# A minibinder against a bacterial anti-sigma factor antagonist

The target is a bacterial anti-sigma factor antagonist: MEFKATTDQNATIITITGRLDAVTAPEYEKKIRELIDGGNLHFVVDFEQLDYISSAGLRGLLVTAKLLKAKKGQLRFANVTGTVKEVFDISGFNSIFQMDSSLAASLAALS

The starting binder is: SDNDPDESPEDRAFMRKLDKRLAKFNSKRIRRLLKTLSPEGAREVLEQGPEVRALYEAVMADPDKALAKMTIEQLDLLLKVILEFSQ

The predicted pose of the binder on its target:
Amino acid sequence: MEFKATTDQNATIITITGRLDAVTAPEYEKKIRELIDGGNLHFVVDFEQLDYISSAGLRGLLVTAKLLKAKKGQLRFANVTGTVKEVFDISGFNSIFQMDSSLAASLAALS
Amino acid sequence: SDNDPDESPEDRAFMRKLDKRLAKFNSKRIRRLLKTLSPEGAREVLEQGPEVRALYEAVMADPDKALAKMTIEQLDLLLKVILEFSQ
Repeated sequence: MEFKATTDQNATIITITGRLDAVTAPEYEKKIRELIDGGNLHFVVDFEQLDYISSAGLRGLLVTAKLLKAKKGQLRFANVTGTVKEVFDISGFNSIFQMDSSLAASLAALS
Repeated sequence: SDNDPDESPEDRAFMRKLDKRLAKFNSKRIRRLLKTLSPEGAREVLEQGPEVRALYEAVMADPDKALAKMTIEQLDLLLKVILEFSQ
């Protein structure tokens, strides 16, 4: 798993490459908490490069959402397509979270 | 308290409901992938160690019983391995 963070105006863009599963979710959670503790509150997680997500990965995303909600922050998911979209649809994530078909759409919604 | 400040009783209840939902989803996905797993893929799955072998053999013997008894961690492990060798 690669975890890249960049800033665009008021938003923090997280790009996850590879797999988000039981092996990699702890690293994801650590890095996202560090960014939140550093004062970042408006996030887009871009899944364009994500090949696989497990239930442990989904749990990590829920933890992120709860942390940001507690701090009155925002969380959106971009490029949720293919198999990852199917996982989100069946798990009920699409009724809980803000998901966009593109990174540009997510960034526009945060502004 | 000594607990993670992000883990309230409501949070734990929510996570338990999520685990049940994901276990049901992962079980359905395992059933689908097993229908397309080749004999070569099945051989590769059986070679991933004794835990994976035991889970796979239990599902092949009685999928309804085996999948209902697996923890979310066991379901994730089996699903990951089947996915790797089903394509």

Structures and effects on binding alike come from computation, and none has been measured.

## The N-terminal loop and helices 1 and 5

Step 1 is D4Q. Predicted engagement of the target stays about level with that of the starting design, which is our reference until a variant outperforms it. In the binder's N-terminal loop, D4 has no steady partner, and glutamine only grazes target R33.

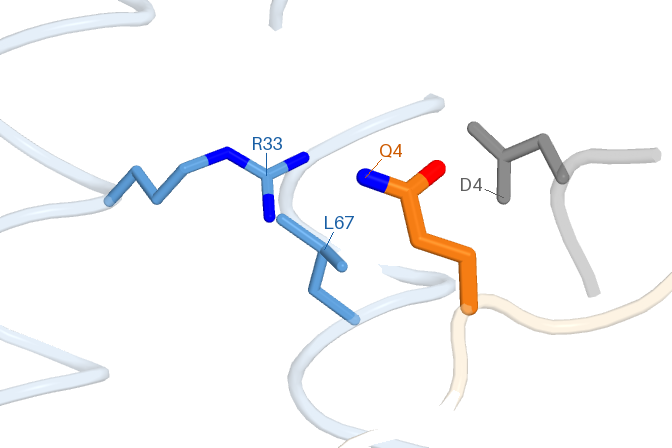
D4Q near target R33 and L67, with the old binder laid onto the new pose, the old side chain gray, the new one orange and target residues blue. In every panel, a dashed line is a polar contact in that particular model; the description keeps to bonds found in a majority of the models.

In step 2, introducing K80A into helix 5 leaves predicted affinity essentially unchanged. The salt bridge to target D21 goes, but alanine rests against target Y52, and binder D76 gains a hydrogen bond to the backbone of target S55. The gains may offset the loss.

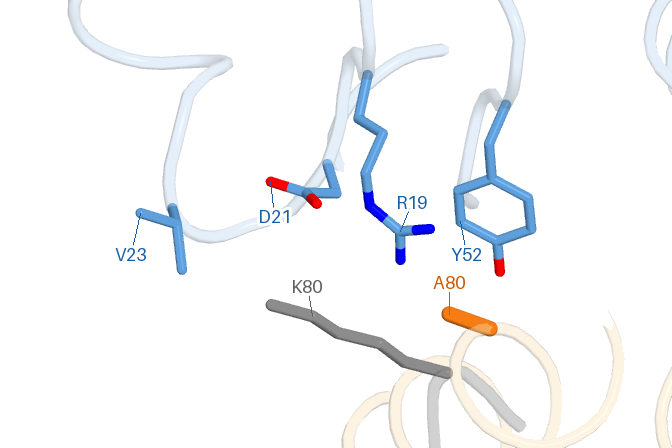
K80A with target R19, D21, V23 and Y52.

The F14E variant of step 3, modelled with the target, seems no different as a binder. On helix 1, F14 lies against target L62 and I96, whereas glutamate finds no lasting contact. The ring's packing appears dispensable here.

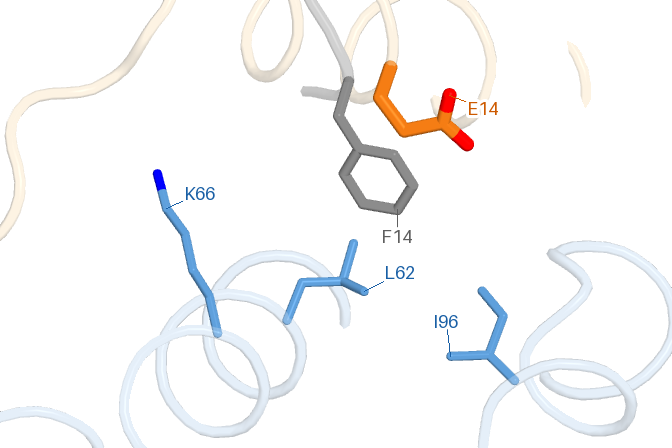
F14E with target L62, K66 and I96.

With L22M in step 4, computed engagement holds steady. Methionine keeps this helix 1 position against target S55 and also reaches V87, so an extra contact need not bring a gain.

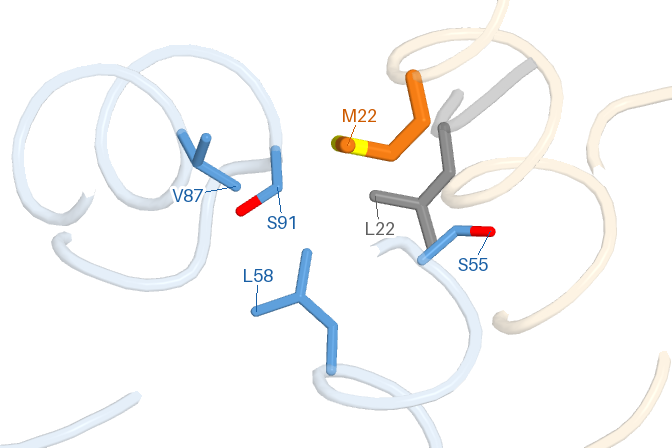
L22M with target S55, L58, V87 and S91.

Introducing D19F in step 5 lowers predicted affinity. Binder D19, on helix 1, has no steady contact, and the variant cannot be placed reliably on the target. A bulky ring may fit poorly, but the contacts cannot tell us.

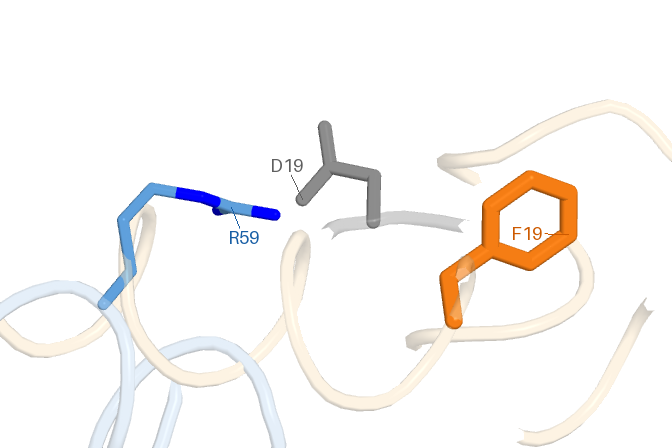
D19F near target R59, with the variant laid onto the earlier design's pose.

Step 6 gives R32K, which in the modelled complex binds much like the reference. Neither side chain at this helix 1 position holds onto the target, although binder D76 now meets target S54.

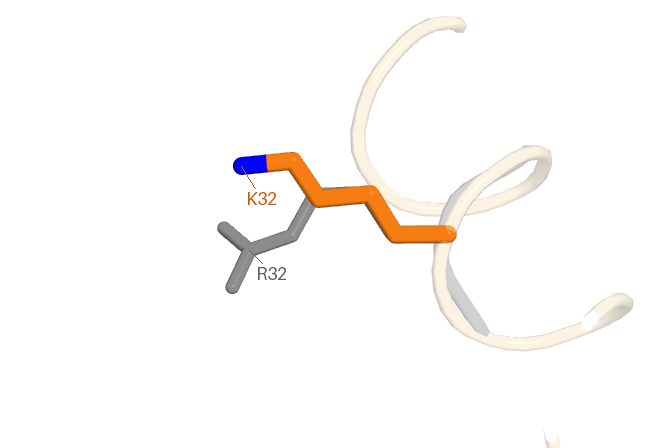
R32K, with the old binder laid onto the new pose and no target residue near enough to draw.

## Helix 5 opposite target Y52 to S55

Predicted engagement wanes with D76T in step 7. Binder D76 only brushes target Y52, S54 and S55, yet with threonine no dependable binding position emerges. Either the lost charge or the branched shape could be responsible.

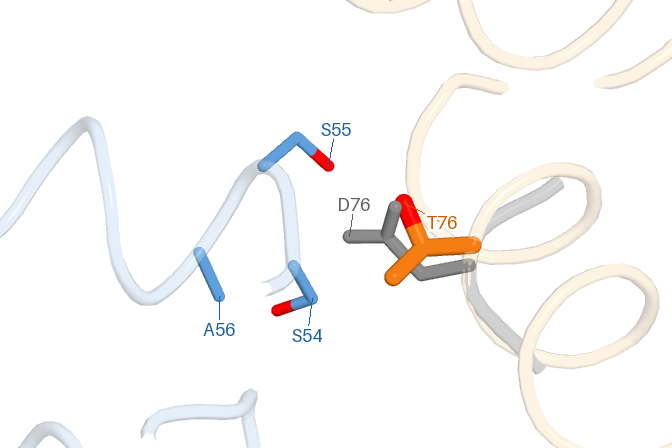
D76T near target S54, S55 and A56, with the variant laid onto the earlier design's pose.

In step 8, introducing D76N also decreases computed affinity, and those light contacts again give way to an uncertain placement. Asparagine has nearly the shape of aspartate, which suggests that the carboxylate itself matters. The starting design remains the reference.

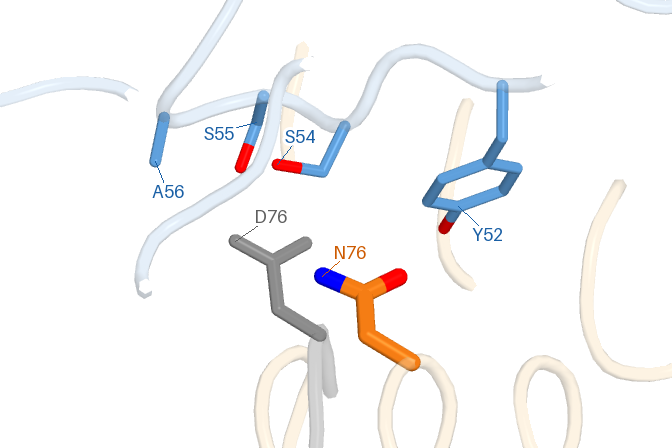
D76N with target Y52, S54, S55 and A56.

## The surfaces around target S91, Y52 and S55

The L18A variant of step 9, modelled in complex, appears a far stronger binder and becomes the reference. On helix 1, leucine scarcely reaches target F93, whereas alanine sits against target S91. Binder D11, F14 and M15 gain contacts with target L62, G92 and F93 respectively, while binder F14 leaves target L62 and binder F25 leaves target V87. The smaller side chain probably lets the helix settle into a better fit.

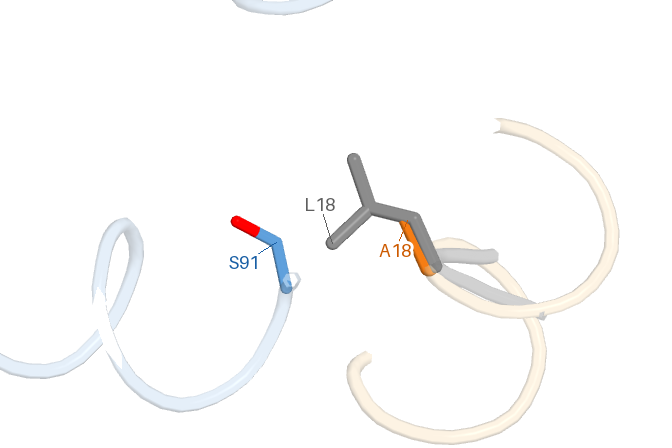
L18A beside target S91, with the old binder laid onto the new pose.

With L83V in step 10, predicted engagement weakens. On helix 5, L83 leans on target Y52, and valine seems too short to reach that ring. A new backbone hydrogen bond from binder D6 to target K66 does not compensate.

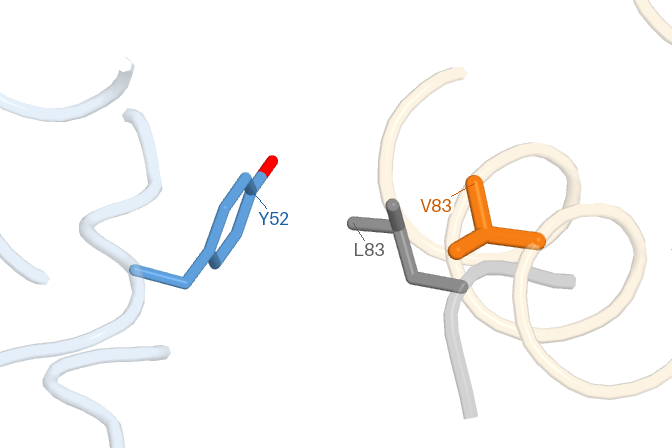
L83V with target Y52.

Introducing D19N in step 11 raises predicted affinity, and the mutation joins L18A in the reference. With A18 in place, binder D19 forms a hydrogen bond to target S55 and a salt bridge to R59. Asparagine keeps only the hydrogen bond, while binder K80 gains contact with target Y52. A small neutral amide may cost less to withdraw from water than a carboxylate, while offering polarity that phenylalanine lacks.

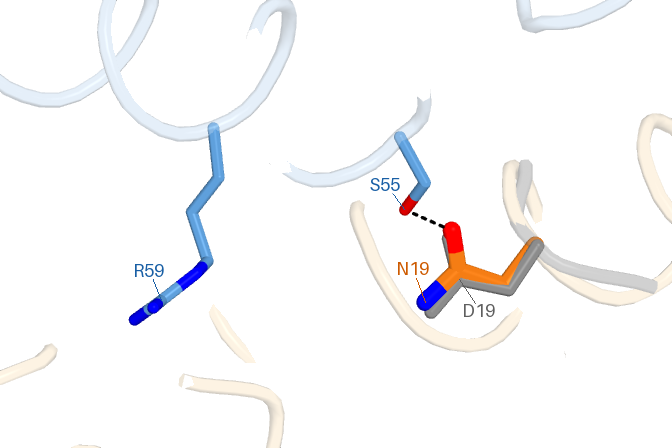
D19N with target S55 and R59.

## The N-terminal loop and binder position 76

Step 12's D2E variant seems, as modelled, to bind about as well as the reference. Loop residue D2 only skims target R59, and glutamate has no regular partner, so little is at stake.

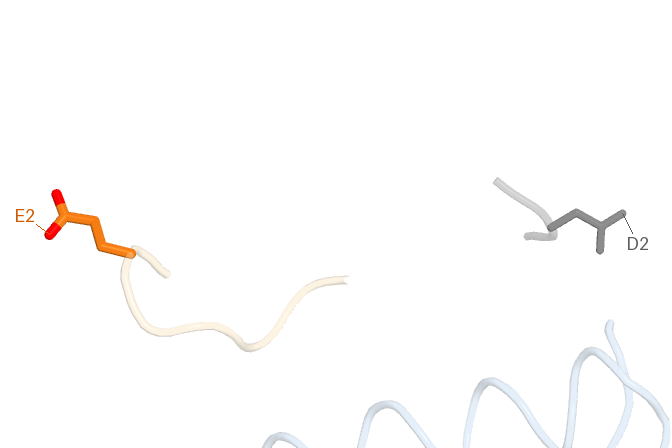
D2E, with the old binder laid onto the new pose and no target residue near enough to draw.

Computed engagement declines with D76E in step 13. In the reference, binder D76 hydrogen-bonds through its backbone to target Y52, packs against S54 and bonds to the backbone of S55. Glutamate keeps the latter two but loses the Y52 bond. Binder E7 also loses its salt bridge to target R59, and binder D11 and L79 stop packing against target K66 and Y52 respectively. The added length may nudge the whole binder.

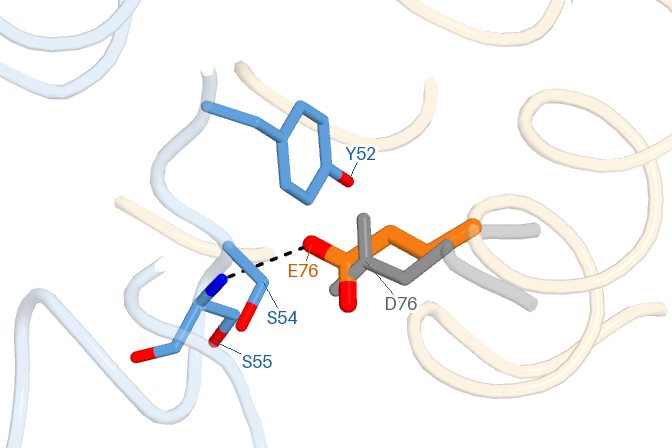
D76E with target Y52, S54 and S55.

In step 14, introducing E7L into the loop increases predicted affinity, and the mutation is carried forward. Glutamate's salt bridge with target R59 gives way to leucine packing against R59, L62 and V63, and binder D6 also meets V63. These nonpolar target side chains, together with the arginine's aliphatic stem, plausibly suit a hydrophobic partner better than a charged one.

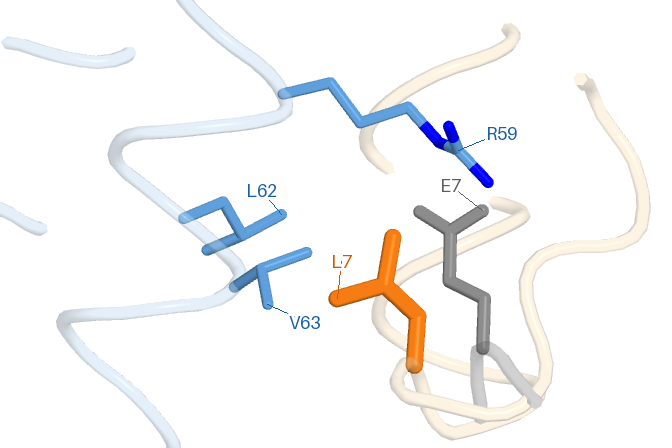
E7L with target R59, L62 and V63.

The D76G variant of step 15 is modelled as a far weaker binder. Glycine gives up aspartate's hydrogen bonds and packing, keeping just a glancing contact with target Y52. Binder L79 and L83 both leave that tyrosine, and binder K80 loses its salt bridge to target D21. Helix 1 gains contacts with target I90 and S91, but binder D4 approaches the like-charged target E29. Aspartate 76 appears to anchor helix 5.

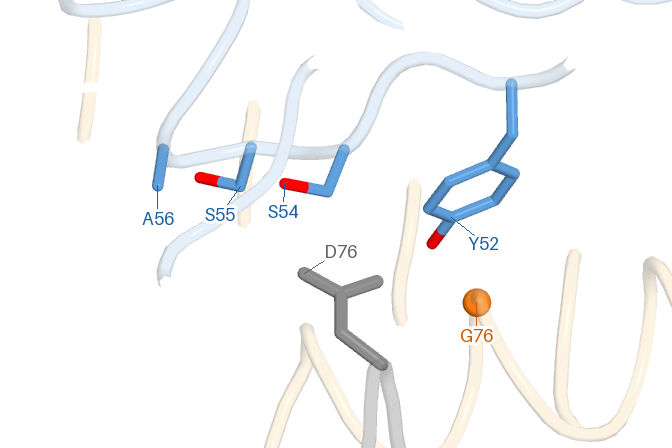
D76G with target Y52, S54, S55 and A56.

## Target I90 to I96 and the R19 loop

With F14L in step 16, predicted engagement persists at about the same level. Binder F14 covers target G92, F93 and I96; leucine retains only I96, while binder A18 picks up target F93. As with glutamate, removing the ring costs little.

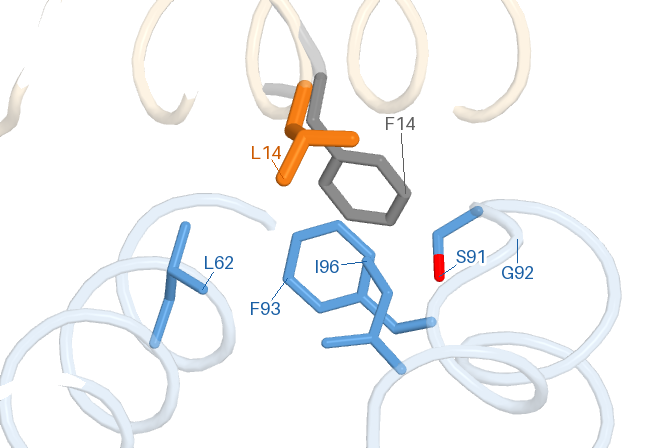
F14L with target L62, S91, G92, F93 and I96.

Introducing K80G in step 17 improves computed affinity, making this variant the reference. Lysine packs against target R19 and Y52 and pairs with D21. Glycine instead makes a backbone hydrogen bond to target R19, and binder L22 loses contact with target V87. Having no side chain may let that arginine reach the backbone. Alanine brings no predicted gain in step 2, though in a different background.

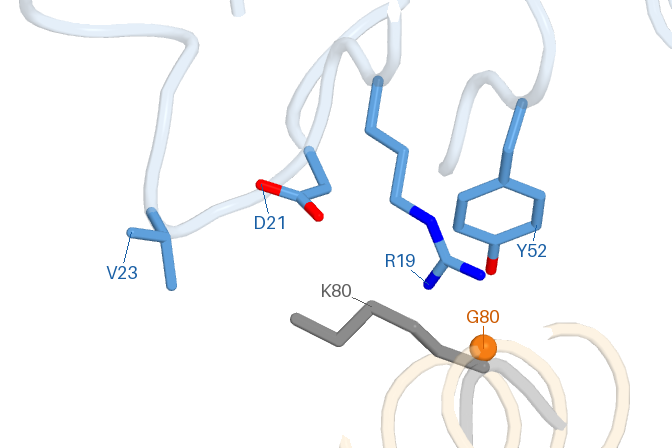
K80G with target R19, D21, V23 and Y52.

The R21K variant of step 18, modelled with the target, seems neither stronger nor weaker. At this helix 1 position, arginine and lysine both lie against target I90, probably through their aliphatic stems.

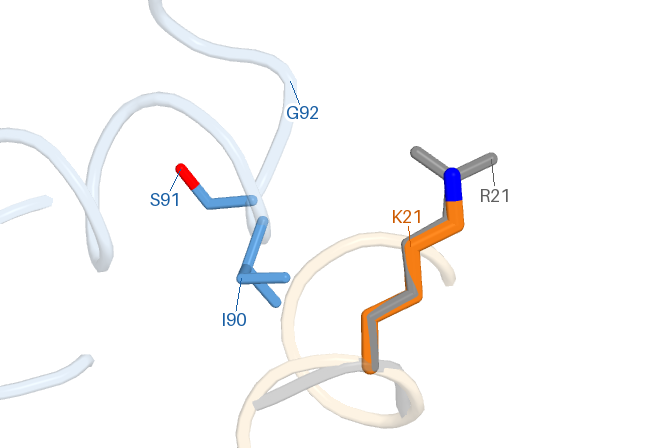
R21K with target I90, S91 and G92.

With R21Q in step 19, predicted engagement is again about the same. Glutamine preserves the contact with target I90, while binder L22 and F25 add contacts with target L58 and V87 respectively. A positive charge seems unnecessary here.

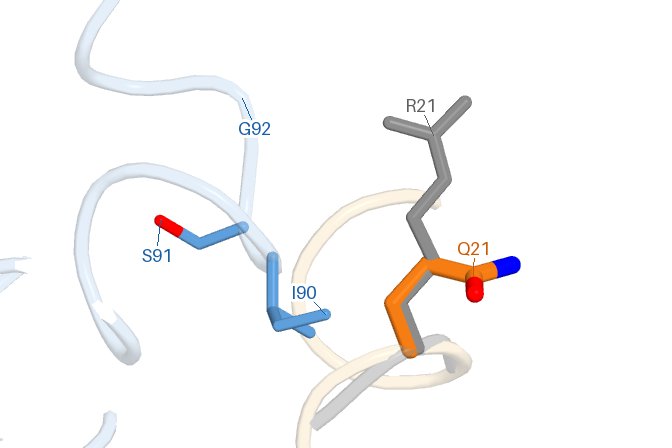
R21Q with target I90, S91 and G92.

## The interface as a whole

The best design combines E7L, L18A, D19N and K80G, and is predicted, with a confidently modelled interface, to bind far better than the start.

Its sequence is: SDNDPDLSPEDRAFMRKANKRLAKFNSKRIRRLLKTLSPEGAREVLEQGPEVRALYEAVMADPDKALAKMTIEQLDLLLGVILEFSQ

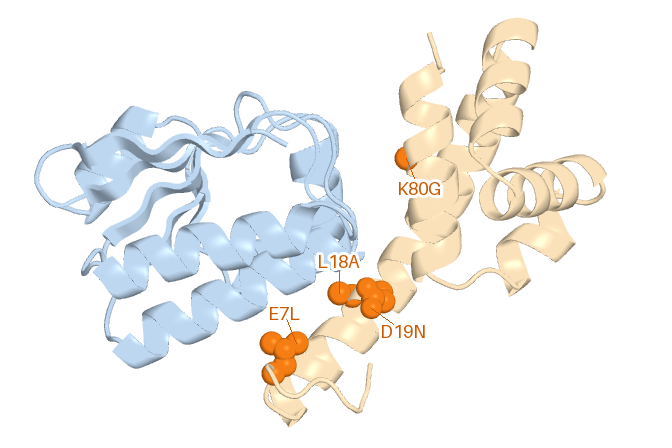
The final complex, with the target pale blue, the binder pale orange and side chains that differ from the start as orange spheres.

The predictions favor a binder that holds this target with two helices and a loop. On helix 1, they favor a small residue at position 18 against target S91, the source of the largest predicted gain, and a neutral hydrogen-bonding residue at 19 facing target S55. Binder D11 pairs with target K66, and binder M15 and F25 add packing, though these three are never varied. Binder positions 14, 21 and 22 tolerate the replacements tried. In the loop, position 7 does better as a hydrophobic residue against target R59, L62 and V63.

On helix 5, the predictions favor aspartate at 76 against target Y52, S54 and S55, glycine at 80 beside target R19, and a side chain with leucine's reach at 83 against target Y52. They disfavor leucine's bulk at binder position 18, phenylalanine at 19, shortening 83 to valine, and every replacement tried at 76. A salt bridge is not in itself a reason to keep a residue: at binder positions 7, 19 and 80, predicted binding improves with a mutation that gives one up.